The target was a bacterial protein containing a cytochrome c domain, with the sequence: MKGKYWAVAACSLVTVALWSTVSWSGPESDPLKPRVPDAERGEARKMKSPLTVTPDVLAKGQELYEGKGTCANCHGQTGAGDGPGGMLLTPGPRNFTNCKFHKKRNDGELFWVIKNGSPGTGMPALVKGGILTEEEAWAIVAYERTFCKDTE

The starting design was a 67-residue minibinder with the sequence: DDDRYRDARRRFRRRVRRGRRKWRRRNGGDSADAADREFDDFMDENFDFFFERFFEEYLEYGYKTPF

Predicted complex (target, then binder):
Amino acid sequence: MKGKYWAVAACSLVTVALWSTVSWSGPESDPLKPRVPDAERGEARKMKSPLTVTPDVLAKGQELYEGKGTCANCHGQTGAGDGPGGMLLTPGPRNFTNCKFHKKRNDGELFWVIKNGSPGTGMPALVKGGILTEEEAWAIVAYERTFCKDTE
Amino acid sequence: DDDRYRDARRRFRRRVRRGRRKWRRRNGGDSADAADREFDDFMDENFDFFFERFFEEYLEYGYKTPF
Repeated sequence: MKGKYWAVAACSLVTVALWSTVSWSGPESDPLKPRVPDAERGEARKMKSPLTVTPDVLAKGQELYEGKGTCANCHGQTGAGDGPGGMLLTPGPRNFTNCKFHKKRNDGELFWVIKNGSPGTGMPALVKGGILTEEEAWAIVAYERTFCKDTE
Repeated sequence: DDDRYRDARRRFRRRVRRGRRKWRRRNGGDSADAADREFDDFMDENFDFFFERFFEEYLEYGYKTPF
């Protein structure tokens, strides 16, 4: 009756390194990621520019973007996020030539980021930091819209 | 303090070296030396501006800064 041996043949060559997924992409792989925190986004979207967009406002926005606002140092002269200062940043600067970004973000959201910075990024709070006035930031918002060349 | 300042500056210099290689890759085209000079001139003018921002974030977040 007895004489049954257990066939212990659970030989599995374990090649499963299940939790060694250390190869990790950067956190800025989504070029449309919202940079206003979710809790703040409702209030940001309510803000409206006091400016009428005219050639003079766009010229002022450009002057600030390239000068006192220092936006071009990181975002680049063409708004592509390719400025030399942007090479230092993780995540990289917003690419303002992306027209899908402009369709998804209203002026208040763009203004909010200039005013408060973008938490967890190298984008500083230019209004709260005393570099720009609110009106100057609104002029920059108007200028940033011109980097999207999609006229349709 | 001095130790954190020196550590932050050392980490920032590594960030700048990485950025320099990225800039050269994107802008080196026909003349990699010209791209290098442009970046180096930019950093000579702007090092303190970027480092001061980096150091403020370093003090708040440690080496998990957004730079």

The site comprised the target's helical residues Asn73, Cys74, Pro84, Gly85, Met87 and Leu88, together with loops at Asp82–Gly83, Leu89–Thr90 and Pro119–Pro124. The binder met this largely nonpolar surface with two helices and a C-terminal loop. All structures were computer-generated, and effects on binding were predicted from them rather than measured. Each step made one mutation in the incumbent, the best design so far.

F50L yielded a binder predicted to grip the target less firmly than the starting design. In the binder's second helix, Phe50 had rested against target Cys74, Gly85 and Leu88, whereas the leucine variant could not be placed reliably. The smaller side chain may have filled this space poorly, and phenylalanine was retained.

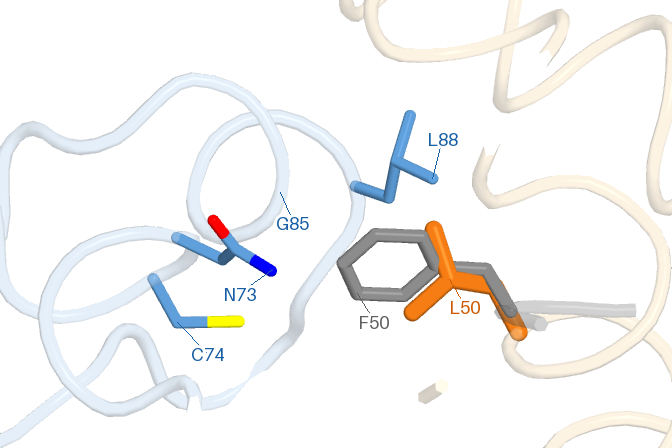
F50L is shown with the old side chain in gray, the new one in orange, and target Asn73, Cys74, Gly85 and Leu88 in blue. Throughout, dashed lines are the polar contacts of just the one model drawn; the description keeps to bonds found in a majority of the models.

Predicted binding after K22R was about the same. Lys22, in the binder's first helix, lay against target Met87; arginine preserved that contact and added a hydrogen bond to the Met87 backbone. The two long, positively charged side chains appeared interchangeable despite the extra bond, and the incumbent stood.

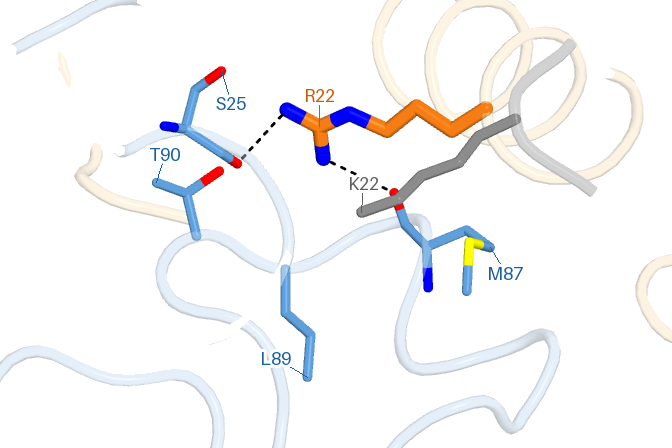
K22R is shown with target Met87, Leu89 and Thr90.

Versus the incumbent, the E57L variant was predicted to be the stronger binder. Glu57, in the binder's second helix, had no stable contact with the target, while leucine grazed target Thr121 and Gly122. Binder Tyr61 also settled against target Gly120, although binder Arg15 lost its packing and hydrogen bond with target Leu88. Removing a charge may have let the helix sit more comfortably beside the target loop. E57L was carried forward.

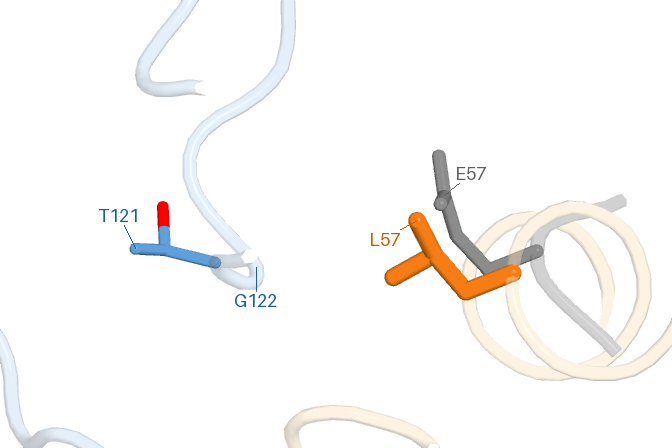
E57L is shown beside target Thr121 and Gly122.

For the N46Y variant, the computed strength of binding was essentially unchanged. Asn46, in the binder's second helix, only brushed target Asn73, and tyrosine made fuller contact with it. Covering more of this polar residue apparently offered little, and the mutation was not kept.

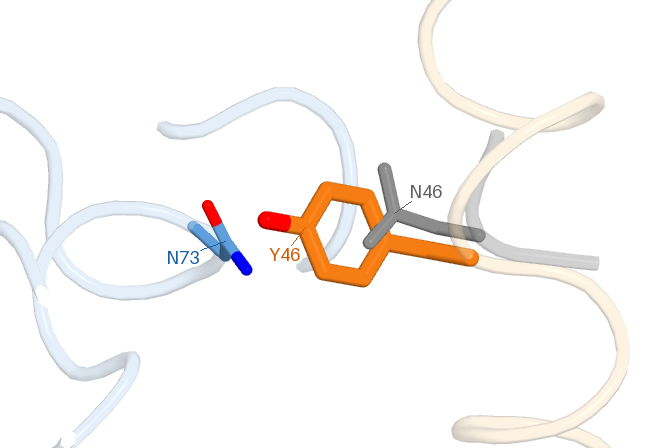
N46Y is shown beside target Asn73.

G19Y produced a binder expected to hold the target far less firmly than the incumbent. Gly19, in the binder's first helix, lay just within reach of target Met87 and Leu88, and with tyrosine no dependable binding arrangement emerged. The absence of a side chain probably allowed a close approach that a large ring would obstruct. Glycine stayed.

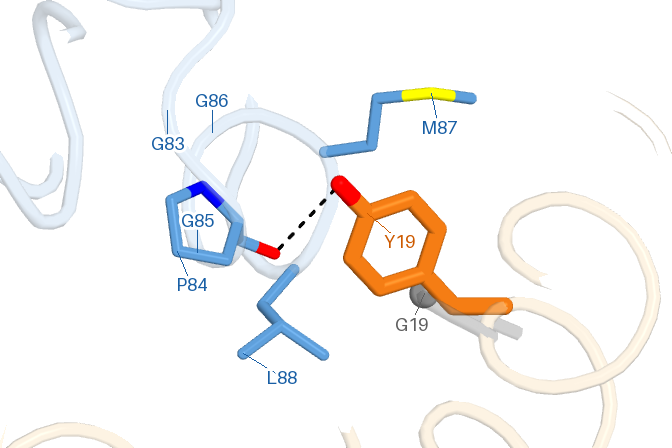
G19Y is shown with the target segment from Gly83 to Leu88.

Modelled binding after R15M was weaker. Arg15, in the binder's first helix, by now only skimmed target Leu88. Methionine packed against that leucine, but binder Phe67 lost its own contact with it. The exchange may have cost more than it gained, and it was rejected.

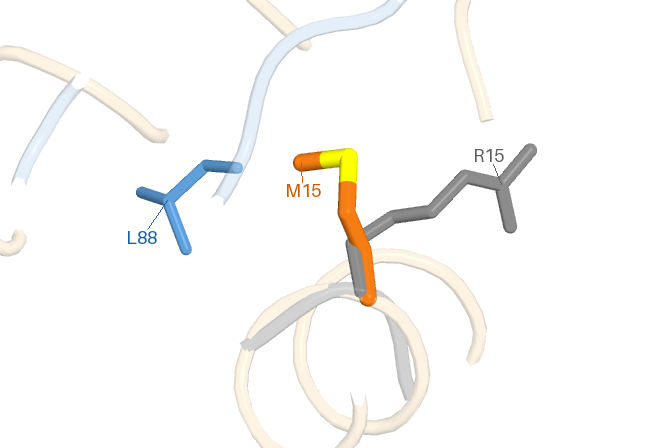
R15M is shown with target Leu88, the old binder superimposed on the new pose.

Against the incumbent, the K22W variant was predicted to be the weaker binder. Tryptophan kept the lysine's contact with target Met87 and reached target Asp82, but the binder shifted. Its Arg26 formed a salt bridge with Asp82, and its Arg15 a hydrogen bond with target Thr90. Meanwhile, binder Phe12 left target Leu88, and binder Trp23 and Arg26 left Met87. The polar gains seemingly did not repay the lost nonpolar packing, so lysine remained.

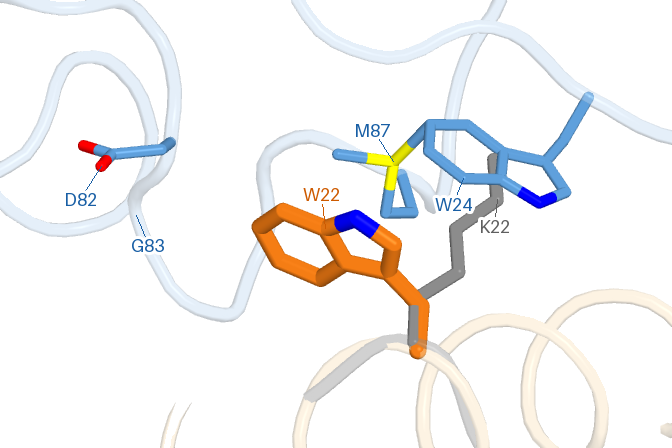
K22W is shown with target Asp82, Gly83 and Met87, the old binder superimposed on the new pose.

For the F50W variant, predicted binding strength fell sharply. Binder Phe50 had fitted against target Cys74, Gly85 and Leu88, but tryptophan gave no trustworthy model of the complex and was discarded. Together with F50L, this suggested a space suited to phenylalanine's particular size and shape.

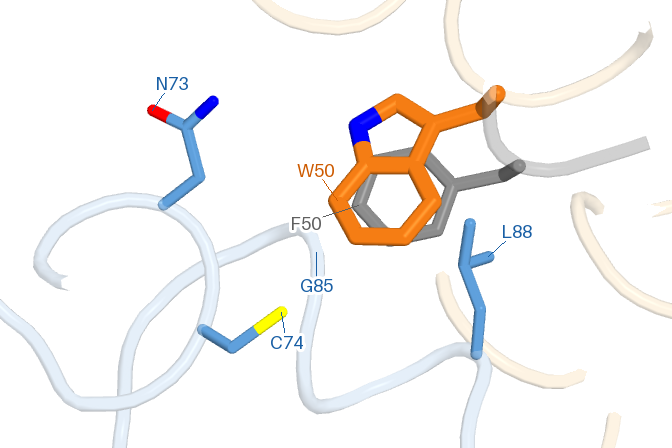
F50W is shown with target Asn73, Cys74, Gly85 and Leu88.

W23H gave a binder computed to grip the target much less firmly. In the binder's first helix, histidine still touched target Pro84 and Met87, as Trp23 had, but binder Phe39 lost target Met87 and binder Tyr61 lost target Gly120. The smaller, more polar ring probably buried this hydrophobic patch less well, even with the same partners. Tryptophan was retained.

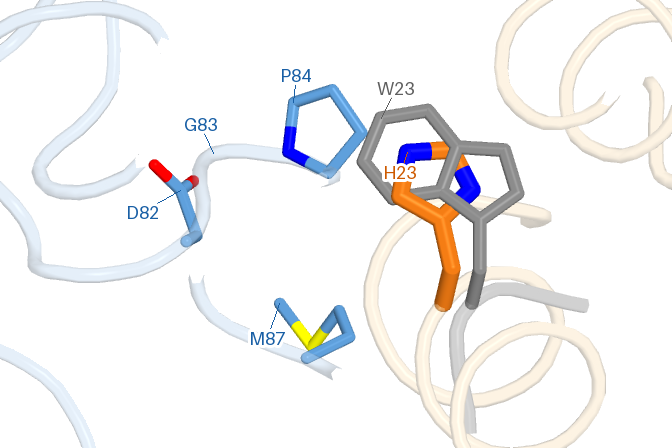
W23H is shown with target Asp82, Gly83, Pro84 and Met87.

Binding after F67T was predicted to be far weaker. The binder's terminal Phe67 had lain against target Leu88 and Leu89, whereas threonine made no lasting contact. Binder Arg15 regained its interactions with Leu88, and binder Leu57 reached target Gly120, but neither appeared to replace an aromatic ring covering exposed leucines. The mutation was dropped.

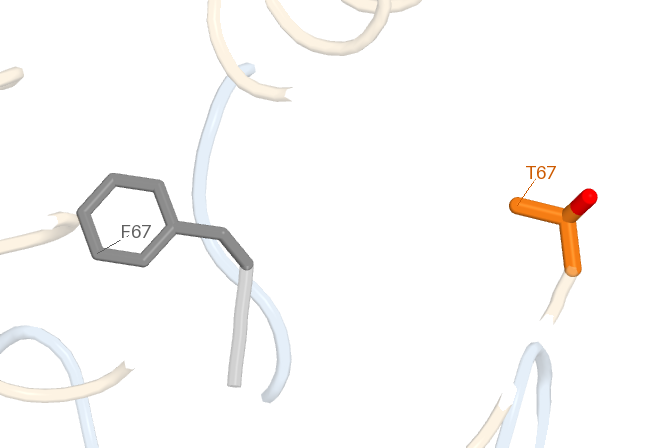
F67T is shown with the old binder superimposed on the new pose.

Compared with the incumbent, the R15I variant was expected to be the stronger binder. Isoleucine packed against target Leu88, which arginine had only grazed, and binder Pro66 gained contact with target Gly122. Binder Arg53, however, lost hydrogen bonds to the backbone of target Thr121 and Met123, and binder Tyr61 left target Gly120. Given the methionine result, hydrophobicity alone was an insufficient explanation; the compact, branched isoleucine may have reached Leu88 without displacing binder Phe67. E57L+R15I became the incumbent.

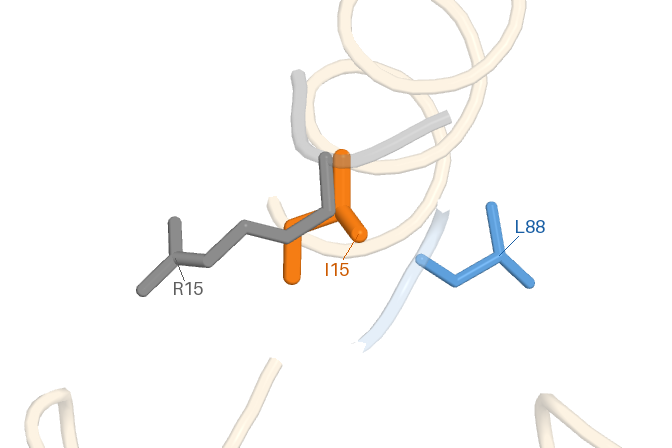
R15I is shown beside target Leu88.

For the G19P variant, modelled binding strength dropped steeply. The binder's glycine had sat close to target Met87 and Leu88, while the proline variant had no reliable placement and was set aside. Proline may have distorted the first helix and, like tyrosine, added bulk where there was little room.

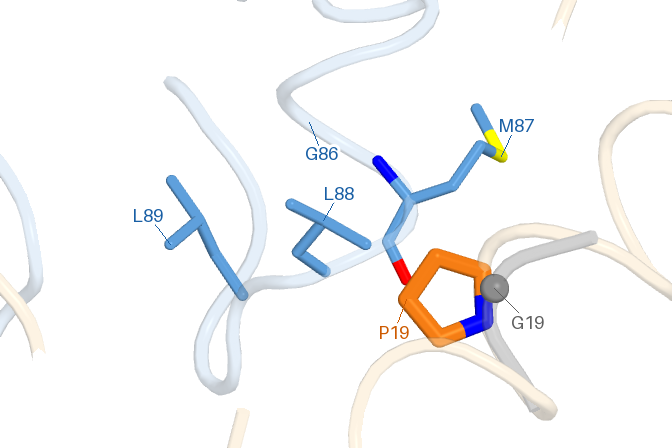
G19P is shown with target Gly86 to Leu89, the variant superimposed on the earlier design's pose.

F42S yielded a binder predicted to hold the target less firmly. Phe42, in the binder's second helix, spanned target Asn73, Pro84 and Gly85, whereas serine reached only Pro84. Binder Phe49 picked up target Thr70, Pro124 and Leu126, but binder Phe39 and Pro66 lost target Met87 and Gly122, respectively. Losing the ring's broad coverage probably outweighed the new contacts, and the incumbent stood.

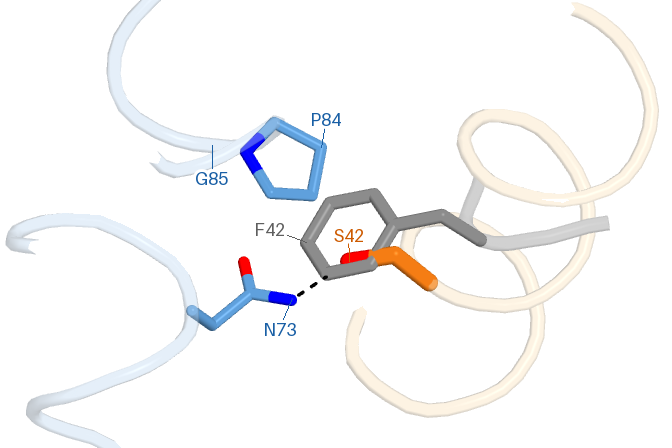
F42S is shown with target Asn73, Pro84 and Gly85.

Computed binding after F42L was weaker. Leucine retained target Asn73 and Pro84 but not Gly85, and binder Phe39 and Pro66 lost the same contacts as with serine. Binder Phe49 gained target Pro124 and Ile131, and binder Arg53 hydrogen-bonded to the backbone of target Thr121. The two substitutions suggested that a flat ring suited this proline–glycine surface, and Phe42 stayed.

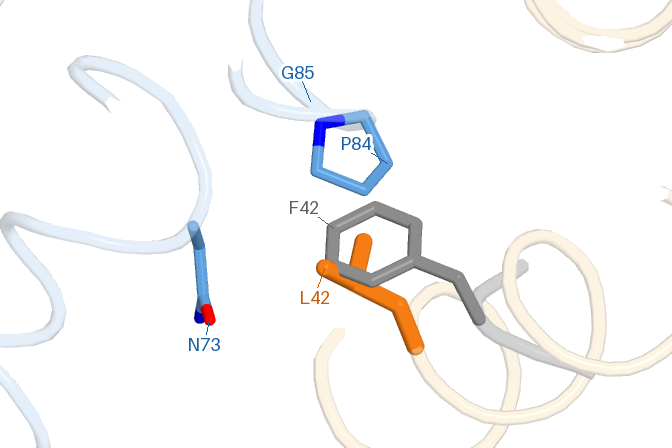
F42L is shown with target Asn73, Pro84 and Gly85.

Versus the incumbent, the F67S variant was predicted to be by far the weaker binder. Where binder Phe67 had covered target Leu88 and Leu89, serine found no stable partner. The binder shifted, and its Pro66 lost both a backbone hydrogen bond with target Thr90 and its packing against target Thr121 and Gly122. As with threonine, a small polar side chain apparently could not replace the ring that anchored the terminal loop, so phenylalanine was retained.

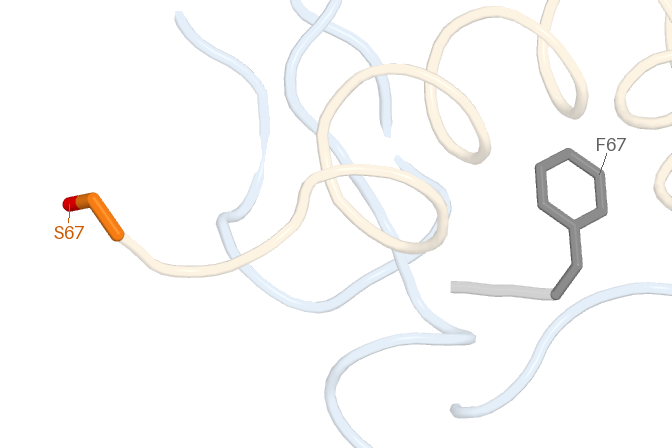
F67S is shown with the old binder superimposed on the new pose.

For the T65V variant, the predicted strength of binding grew. Neither threonine nor valine at this position in the binder's loop made persistent contact with the target. Binder Tyr61 returned to target Gly120 and hydrogen-bonded to its backbone, while binder Pro66 lost target Gly122. Direct contacts did not explain the gain, which may have arisen from a change in the loop's preferred shape. T65V was kept.

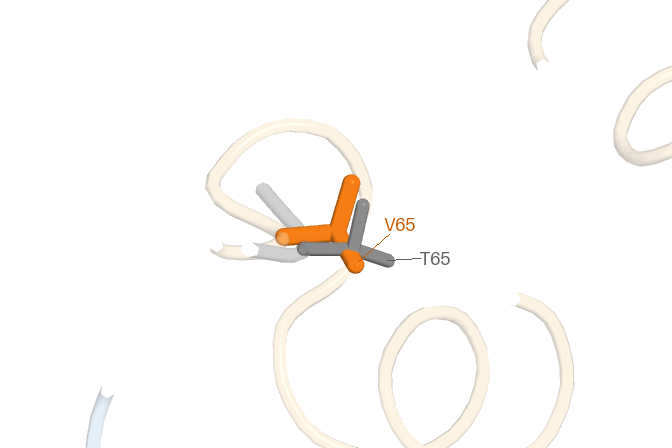
The T65V mutation is shown in close-up.

The best design overall, E57L+R15I+T65V, had a confidently modelled interface and was predicted to bind far more strongly than the start. Its sequence was: DDDRYRDARRRFRRIVRRGRRKWRRRNGGDSADAADREFDDFMDENFDFFFERFFELYLEYGYKVPF

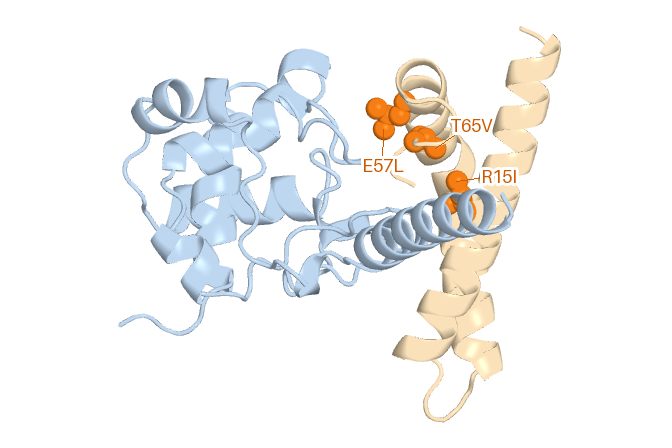
The final complex is shown with the target in pale blue, the binder in pale orange, and side chains that differ from the start as orange spheres.

Taken together, the predictions favored a binder that enclosed the target's Pro84–Leu89 stretch in closely fitted nonpolar side chains. The binder's aromatic Trp23, Phe42, Phe50 and Phe67 carried this interface, each outperforming every replacement tried. Its first helix fared best with glycine at 19 and a branched hydrophobic residue, isoleucine, at 15, and accepted lysine or arginine at 22. At the binder's periphery, nonpolar Leu57 and Val65 were preferred.

In the final model, binder Phe12, Arg26, Phe39 and Met43 completed the packing, while binder Arg18, Arg53, Tyr61 and Pro66 hydrogen-bonded to the target backbone, although none of these was tested by mutation. The predictions disfavored shrinking the key aromatic residues, enlarging position 22 or 50 to tryptophan, placing methionine at 15, and putting bulk or proline at 19. Added contacts alone did not reliably improve predicted binding, particularly when they came at the expense of established packing around target Met87 and Leu88.